# An antibody Fv on a cystatin-like domain: how changes in the binder fared

Target, a cystatin domain-containing protein from an unclassified *Novosphingobium* (possibly one domain of it): MRKVIMAIGLALAPPLTAQSVVGGWSEVPGPALASEVGPAARYAVAHLPKPHGKLKTIVGAERQVVAGMNYRMLLVLSDGKRWRVQVWKKLDGTMQLTHFKRVK

Starting antibody Fv, VH then VL: VH: EVQLVESGGGLVQPGGSLRLSCAASGFTLSSYYIHWVRQAPGKGLEWVARILPVFGSTRYADSVKGRFTISADTSKNTAYLQMNSLRAEDTAVYYCAKIEDLYLGPDPDVWGQGTLVTVSS VL: DIQMTQSPSSLSASVGDRVTITCRASQDLSFNGKNLLAWYQQKPGKAPKLLIYWADTLQSGVPSRFSGSGSGTDFTLTISSLQPEDFATYYCQQQYSAPFTFGQGTKVEIK

Structure prediction before any mutation:
Amino acid sequence: MRKVIMAIGLALAPPLTAQSVVGGWSEVPGPALASEVGPAARYAVAHLPKPHGKLKTIVGAERQVVAGMNYRMLLVLSDGKRWRVQVWKKLDGTMQLTHFKRVK
Amino acid sequence: EVQLVESGGGLVQPGGSLRLSCAASGFTLSSYYIHWVRQAPGKGLEWVARILPVFGSTRYADSVKGRFTISADTSKNTAYLQMNSLRAEDTAVYYCAKIEDLYLGPDPDVWGQGTLVTVSS
Amino acid sequence: DIQMTQSPSSLSASVGDRVTITCRASQDLSFNGKNLLAWYQQKPGKAPKLLIYWADTLQSGVPSRFSGSGSGTDFTLTISSLQPEDFATYYCQQQYSAPFTFGQGTKVEIK
């Protein structure tokens, strides 16, 4: 009978407890928005109905662990319009825009 | 015109509870950060909490964590600060504010006029 | 938490004087080419009023005698020629990360 004891090494304090809670949404910190959420935000804007502005800023975002990662974001585009969007970043690294709504 | 109006301040005993309201008009608060900032008599400004109502994302100052809850009811275009286990040091004028550094349009940052909370026997 | 330290705590000045107030953050406030630092003016019994954001950008409607400078951790608010309506308390605030802390304030009084 094989015991699962092999994860002792360098993973002394794995970030697993810092991951998004399964089924829950957690906020992406402001300083991490560009690096963590940037690719998903750019993907969302590329797939919005035209016409629309270019991505100007990510106002805020949350992440949710799924099979991959869900990101929901509030974006401001270069035309001043605000969008609520959601992107599924799949386990294989591909993305899907799963929700979008222009907001006031 | 864009406005925020606070209400619900008053005199309360230590250990008591009070709910402040922040009513927004002239804009839809759901997609903006709404903050609470307080000022004790004769003292400086202290940031308390903020919410992004569209997601319900909240952050709190350590001095109020576990005692205060910020929330929003988008159908009423209103934010709230529920204050529990009040202490004398919570005595302050409480301001709500729409604070958005990234937003340079015709709607500048907006502050209410404040509501006084006095925690005293 | 990011600590914000203002200097001086108070000053006395005459109309027409050049006034300089400093603010130091306990960490770098730069993000994506901007310094996430704001300056506010507050008069007694009134809500704070935003003067400057991104450390150096003047808010609409604010007189040009107000200016902001600095980067990283060290920031300055300058009033080039003090006017009677400028006697107030001034606060810096970091907007880099929660908790979004204020400096302790600088009271500018009539000499």
């Amino acid at each position: 009978m094989r015991k699962v004891i092999m994860a002792i090494g360098l993973a002394l304090a794995p970030p697993l407890t810092a991951q998004s809670v399964v089924g829950g949404w957690s906020e992406v910190p402001g300083p991490a928005l560009a690096s963590e959420v940037g690719p998903a935000a750019r993907y969302a804007v590329a797939h919005l109905p035209k016409p629309h502005g270019k991505l100007k800023t990510i106002v805020g975002a949350e992440r949710q662990v799924v099979a991959g990662m869900n990101y929901r974001m509030l974006l401001v585009l270069s035309d001043g319009k605000r969008w609520r969007v959601q992107v599924w970043k799949k386990l294989d690294g591909t993305m899907q825009l799963t929700h979008f709504k222009r907001v006031k | 015109e864009v406005q925020l109006v606070e209400s619900g301040g008053g005199l309360v005993q230590p250990g008591g509870s009070l709910r402040l309201s922040c009513a927004a008009s002239g804009f839809t608060l759901s997609s903006y950060y709404i903050h609470w900032v307080r000022q004790a008599p004769g003292k400086g400004l202290e940031w308390v909490a903020r919410i992004l109502p569209v997601f319900g994302s909240t952050r709190y100052a350590d001095s109020v964590k576990g005692r205060f809850t910020i929330s929003a009811d988008t159908s009423k275009n209103t934010a709230y600060l529920q204050m529990n286990s009040l202490r004398a040091e919570d005595t302050a004028v409480y301001y709500c504010a729409k604070i958005e550094d990234l937003y340079l349009g015709p709607d500048p940052d907006v502050w209410g006029q404040g509501t006084l909370v006095t925690v005293s026997s | 938490d990011i600590q914000m330290t203002q200097s001086p705590s108070s000053l006395s000045a005459s109309v027409g004087d050049r006034v300089t107030i400093t603010c130091r953050a306990s960490q770098d406030l730069s993000f994506n080419g901007k310094n996430l630092l704001a300056w506010y003016q507050q008069k007694p019994g009134k809500a704070p009023k935003l003067l400057i954001y991104w450390a150096d950008t003047l808010q609409s409607g604010v007189p040009s005698r107000f200016s902001g400078s600095g980067s990283g951790t060290d920031f300055t608010l300058t009033i080039s020629s003090l006017q009677p309506e400028d006697f107030a308390t001034y606060y810096c605030q970091q907007q880099y990360s929660a908790p979004f802390t204020f400096g302790q304030g600088t009271k500018v009084e009539i000499k």

Residues are numbered sequentially along each chain, not by an antibody scheme. Structures and outcomes alike were computed, not measured: every effect reported here rests on how a structure prediction model scored the interface.

## The site

The modelled site on the target combined a helix (G30, P31, A34), strands (K56 to G60, E62, R72 to L74, V76, R82, R84) and loops (E27, P29, V103, K104). It was rich in basic residues, with greasy patches and two acids, E27 and E62.

VH did most of the work. F55 lay across target E62, R72, M73, L74 and R84, with L52 on L74 and V54 on R84. R50 and R59 formed salt bridges with E27, and S57 hydrogen-bonded to E62. Y33 packed on V59 and hydrogen-bonded to its backbone, Y32 packed on R82, and S31 sat among L74, R82, V103 and K104. From VL, F31 and Y96 both rested on P31. This design was the first incumbent.

## Step 1: VH L52I with VL F31W

In the incumbent, VH L52 packed on target L74 and VL F31 on target P31. One change reshaped an aliphatic side chain; the other enlarged an aromatic one. The pair was far inferior by the score, and the incumbent stayed. The model gave no trustworthy pose for either new residue. Altered shape at two packed positions may be to blame, but the step cannot divide the loss between them.

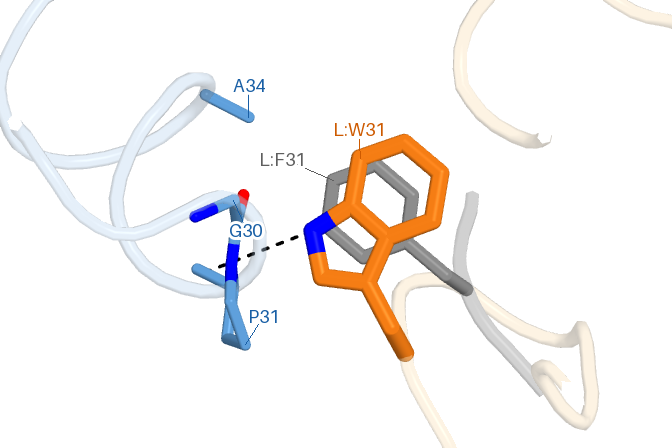
VL F31W, with the old side chain in gray, the new one in orange and target residues G30, P31 and A34 in blue. These views use one predicted model apiece and draw its polar contacts as dashes; a bond that most other predictions lack is treated as absent in the text.

## Step 2: VH Y33F with VH Y103V

VH Y33 packed on target V59 and hydrogen-bonded to its backbone; VH Y103, in CDR-H3, had no lasting contact. Y33F removed only a hydroxyl, while Y103V replaced an aromatic ring with a small aliphatic group. By the score the double variant was inferior, so the incumbent was kept. F33 still packed on V59 but had lost the hydrogen bond, and V103 now touched target T57. The missing bond is a plausible cause, though Y103V could have contributed.

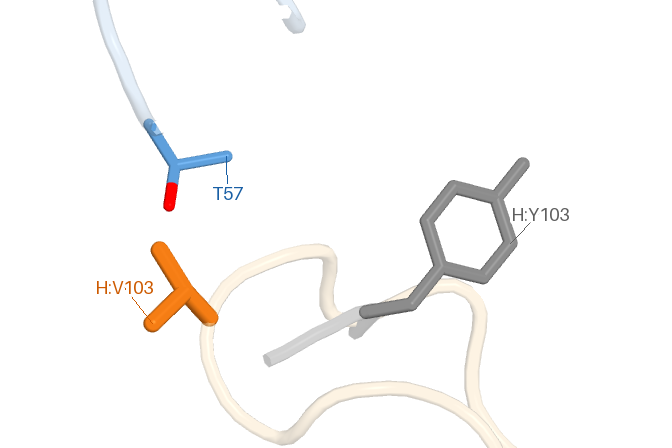
VH Y103V near target T57, with the old binder laid onto the new pose.

## Step 3: VH F55N

VH F55, in CDR-H2, had the broadest contact of any binder residue, covering target E62, R72, M73, L74 and R84. F55N put a small polar side chain there. The score placed the variant far below the incumbent, which remained in place. No reliable pose was returned for N55. Asparagine probably cannot replace the greasy, aromatic surface that phenylalanine laid over this patch.

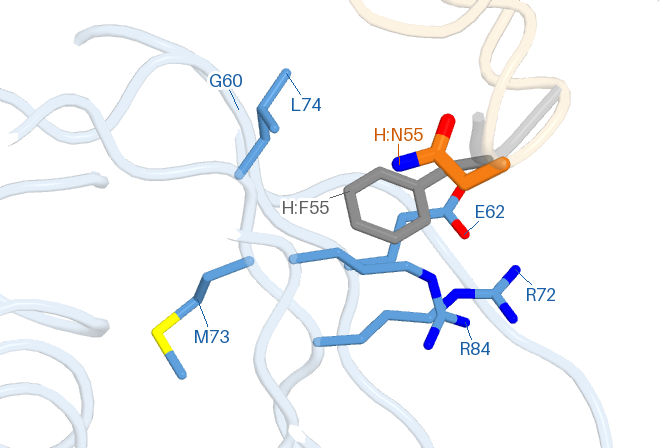
VH F55N laid onto the earlier design's pose, with target residues G60, E62, R72, M73, L74 and R84.

## Step 4: VH S31R

VH S31, in CDR-H1, packed on target L74 and V103. Its backbone hydrogen-bonded to R82, and its side chain to the backbone of K104. S31R introduced a long, positively charged side chain. It was far inferior by the score, and serine was retained. The model offered no dependable placement for R31. The likeliest reason is size: serine was closely surrounded, and arginine needs much more room.

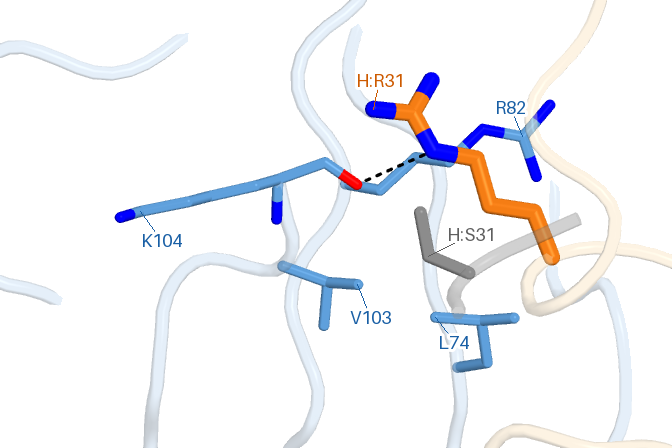
VH S31R, with target residues L74, R82, V103 and K104.

## Step 5: VH L102Q

VH L102, in CDR-H3, made no lasting contact with the target. L102Q exchanged a greasy side chain for a polar one of similar length. The two designs were level by the score, and the incumbent was not replaced. Q102 made no lasting contact either, which fits a position where side-chain polarity matters little to the predicted interface.

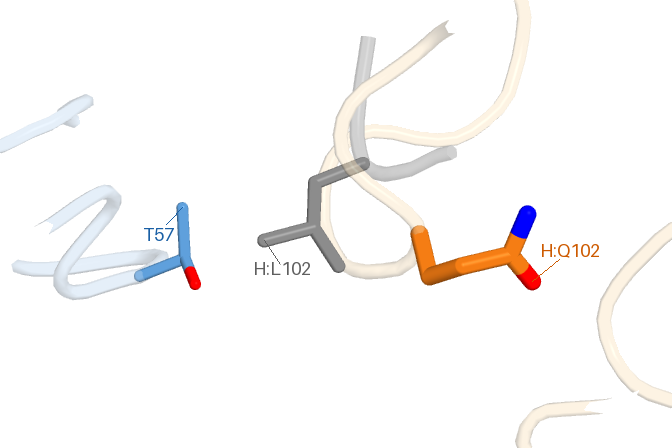
VH L102Q, with target residue T57.

## Step 6: VH S31A

This change returned to VH S31, still packed on target L74 and V103 and hydrogen-bonded to R82 and K104. S31A removed the hydroxyl and added no bulk. Neither design was superior by the score, and serine stayed. A31 kept its backbone hydrogen bond to R82 and its packing on V103, but lost the contact with L74 and the side-chain bond to K104. Alanine's small size probably let the loop stay where it was, so the serine hydroxyl seems dispensable.

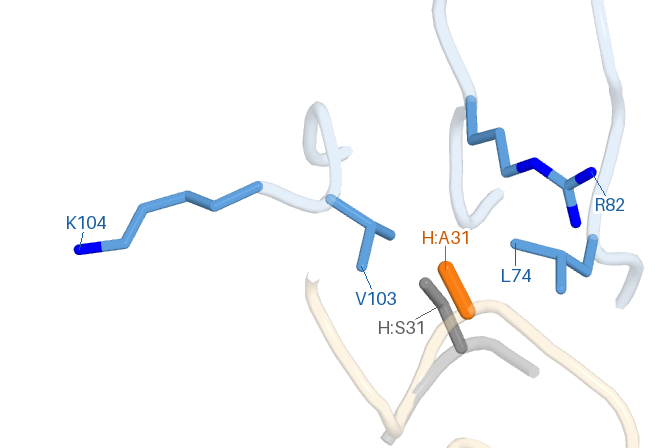
VH S31A, with target residues L74, R82, V103 and K104.

## Step 7: VH S31D with VL S30G

VH S31 had the same contacts as before; VL S30, in CDR-L1, had none that lasted. S31D brought a negative charge close to target R82 and K104, while S30G removed a small side chain. The pair proved far inferior by the score, and neither change was carried forward. Neither new residue had a pose worth trusting. An acid might have been expected to suit these basic neighbors, so the extra size at position 31 is the better guess, although S30G was not tested apart.

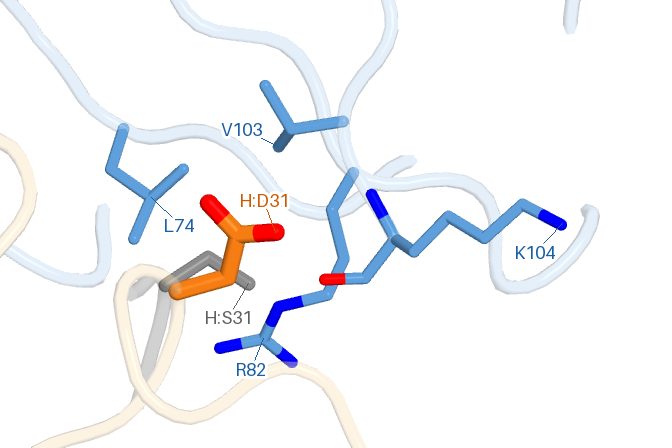
VH S31D laid onto the earlier design's pose, with target residues L74, R82, V103 and K104.

## Step 8: VH P108E

VH P108, near the end of CDR-H3, did not make lasting contact with the target. P108E replaced a rigid, uncharged residue with an acidic one. The score left the variant level with the incumbent, which was retained. E108 also stayed clear of the target, and that distance probably explains the lack of effect.

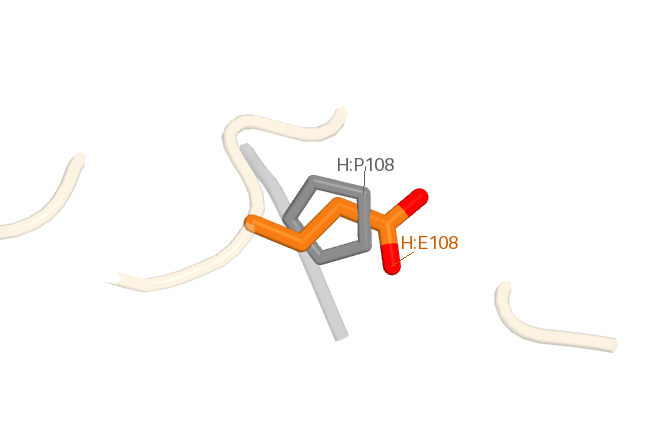
VH P108E, with no target residue close enough to be drawn.

## Step 9: VH Y32W with VH R59D

VH Y32 packed on target R82, and VH R59 formed a salt bridge with target E27. Y32W enlarged the aromatic group; R59D reversed a charge. Together they were far inferior by the score, and the incumbent held. Neither residue was placed with confidence. Setting an aspartate against E27 would replace attraction with repulsion, a likely part of the loss, but the share due to W32 is unknown.

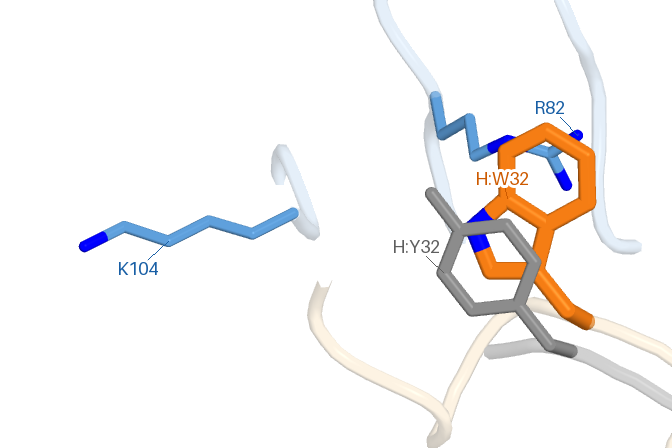
VH Y32W, with target residues R82 and K104.

## Step 10: VH Y32R

VH Y32 again began with its ring packed on target R82. Y32R substituted a long, positively charged side chain at a site that was already basic. This variant was superior by the score and became the new incumbent. R32 packed on R82 despite the like charges, and its side chain hydrogen-bonded to the backbone of K104. Elsewhere, VH Y103 gained a contact with target L33. The new hydrogen bond may have outweighed the repulsion.

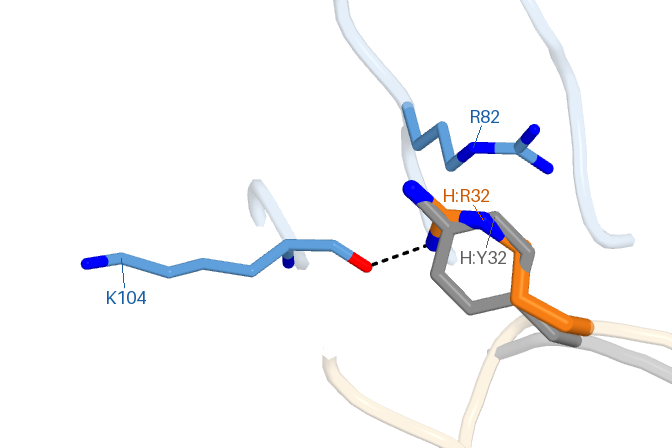
VH Y32R, with target residues R82 and K104.

## Step 11: VH S31L with VH R32W

VH S31 packed on target L74, with its backbone bonded to R82 and its side chain to the backbone of K104. VH R32 packed on R82 and also bonded to the backbone of K104. S31L and R32W made both positions greasy and larger or bulkier. The double variant was far inferior by the score, leaving the incumbent in place. L31 touched L74, R82, V103 and K104 and kept its backbone bond, and W32 packed on R82. Both side-chain bonds to K104 were gone, however, as was VH L52's contact with L74. Lost polar contacts and crowding are both plausible, and the pair does not separate them.

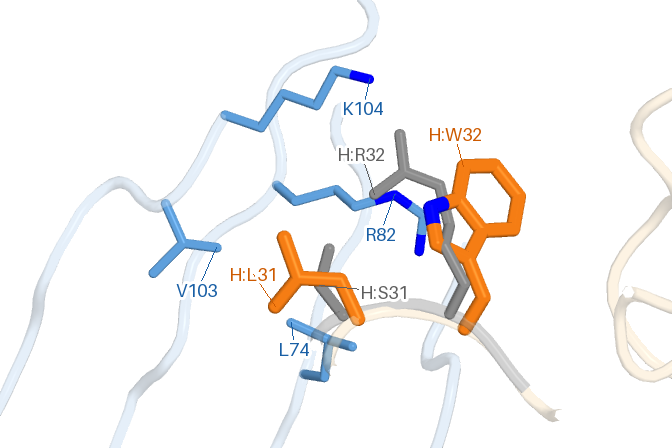
VH S31L and R32W, with target residues L74, R82, V103 and K104.

## Step 12: VH S31L

Here S31L was made alone, with R32 kept. The serine's contacts were those of the previous step: L74, R82 and the backbone of K104. Even by itself the change was far inferior by the score, and S31 remained. L31 had no confident placement. Since alanine had been tolerated, the missing hydroxyl is a poor explanation; leucine's bulk is a better one.

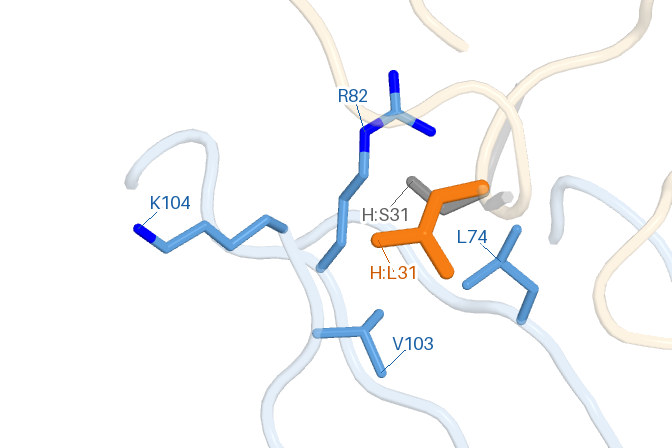
VH S31L laid onto the earlier design's pose, with target residues L74, R82, V103 and K104.

## Step 13: VH D101K with VL F31E

VH D101, in CDR-H3, had no lasting contact, and VL F31 packed on target P31. D101K reversed a charge; F31E replaced an aromatic ring with an acid. The pair was superior by the score, and both changes entered the new incumbent. K101 still made no lasting contact, and E31 still packed on P31. VH P106 gained target V76, while F55 lost L74 and Y103 lost G30 and L33. These contacts do not explain the gain, nor do they show which change brought it.

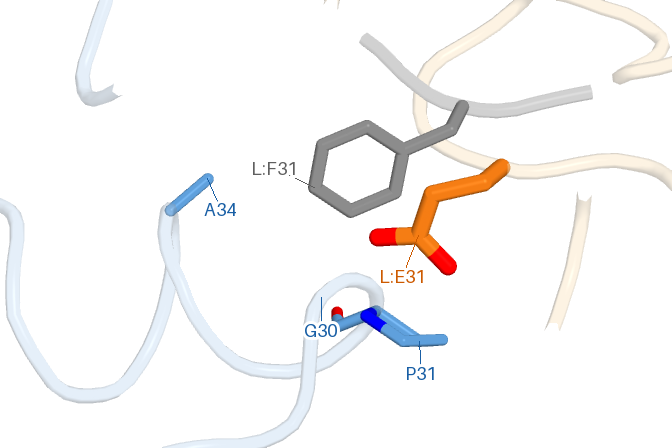
VL F31E, with target residues G30, P31 and A34.

## Step 14: VH Y33V with VH R59K

VH Y33 packed on target V59 and bonded to its backbone, and VH R59 held its salt bridge with target E27. Y33V removed the ring and hydroxyl; R59K kept the positive charge in a different form. The result was far inferior by the score, and the incumbent stood. V33 only grazed V59 and K59 only grazed E27, although VH Y103 gained a contact with V59. Valine is probably too small and nonpolar to replace tyrosine, but the lysine may share the blame.

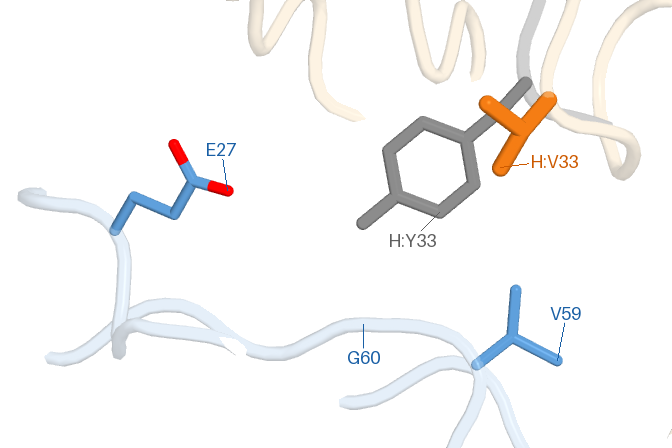
VH Y33V, with target residues E27, V59 and G60.

## Step 15: VH T28D with VH T58K

VH T28 packed on target K104, and VH T58 lay at the edge of E27. Each change placed a charge near an opposite one on the target. Even so, the variant was level with the incumbent by the score and was not carried forward. D28 still packed on K104 and K58 still only grazed E27. With no salt bridge formed at either position, the unchanged result is unsurprising.

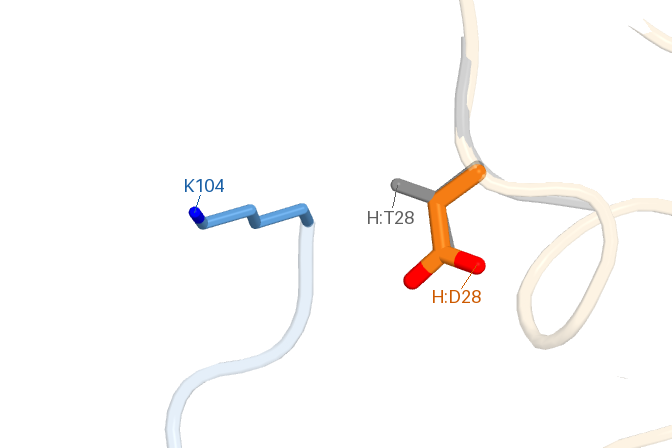
VH T28D, with target residue K104.

## Step 16: VH Y103R with VH P106L

VH Y103 only brushed target T57, I58 and V59, while VH P106 packed on V76. Y103R introduced a long basic side chain, and P106L a flexible greasy one. The pair was superior by the score and became the incumbent. R103 packed on G30, and L106 kept V76. F55 regained L74, and VH L104 gained V59. The added greasy contact may have helped, but the two changes were never separated.

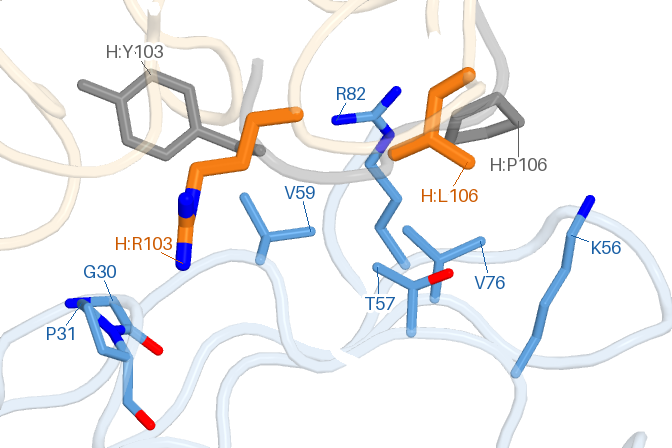
VH P106L and Y103R, with target residues G30, P31, K56, T57, V59, V76 and R82.

## The final design

The last incumbent was the overall best, far superior to the start by the score. It carried VH Y32R, D101K, Y103R and P106L, and VL F31E. Its confidently modelled interface also showed VH E100 and D107 in salt bridges with target R82, which may offset the like charge of R32. VL E31 had no contact listed in this pose, leaving Y96 as VL's contact with P31.

Final antibody Fv, VH then VL: VH: EVQLVESGGGLVQPGGSLRLSCAASGFTLSSRYIHWVRQAPGKGLEWVARILPVFGSTRYADSVKGRFTISADTSKNTAYLQMNSLRAEDTAVYYCAKIEKLRLGLDPDVWGQGTLVTVSS VL: DIQMTQSPSSLSASVGDRVTITCRASQDLSENGKNLLAWYQQKPGKAPKLLIYWADTLQSGVPSRFSGSGSGTDFTLTISSLQPEDFATYYCQQQYSAPFTFGQGTKVEIK

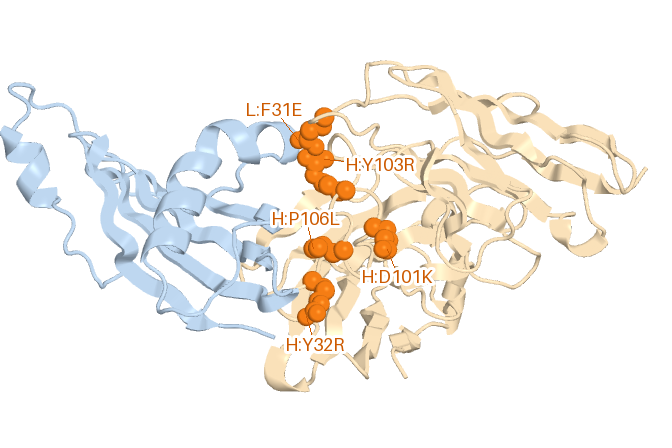
The whole final complex, with the target in pale blue, the binder in pale orange and the side chains that differ from the start as orange spheres.

## What this target wants from a binder

The predictions favor a VH-led interface built on a few demanding positions. At VH 55, a broad aromatic side chain suits the strand patch around target M73 and L74; small, polar asparagine did not. VH 31 needs a small residue: serine and alanine were level, whereas arginine and leucine each failed alone, and aspartate failed in a pair.

At VH 32, arginine was superior to tyrosine, with a predicted hydrogen bond to the backbone of K104. Tryptophan fared badly there twice, but always beside another change. VH 33 is best left as tyrosine, which both packs on V59 and bonds to its backbone; phenylalanine and valine each lost ground, again in pairs. VH R59 is worth keeping opposite E27, with the same caution about aspartate and lysine.

In CDR-H3, arginine at 103 and leucine at 106 came out well together, as did lysine at VH 101 with glutamate at VL 31, so their separate merits remain open. VH 102 and 108, away from the target, appear free to vary. The main things to avoid are bulk at VH 31, loss of the aromatic surface at VH 55, and the assumption that a nearby opposite charge will form a useful salt bridge.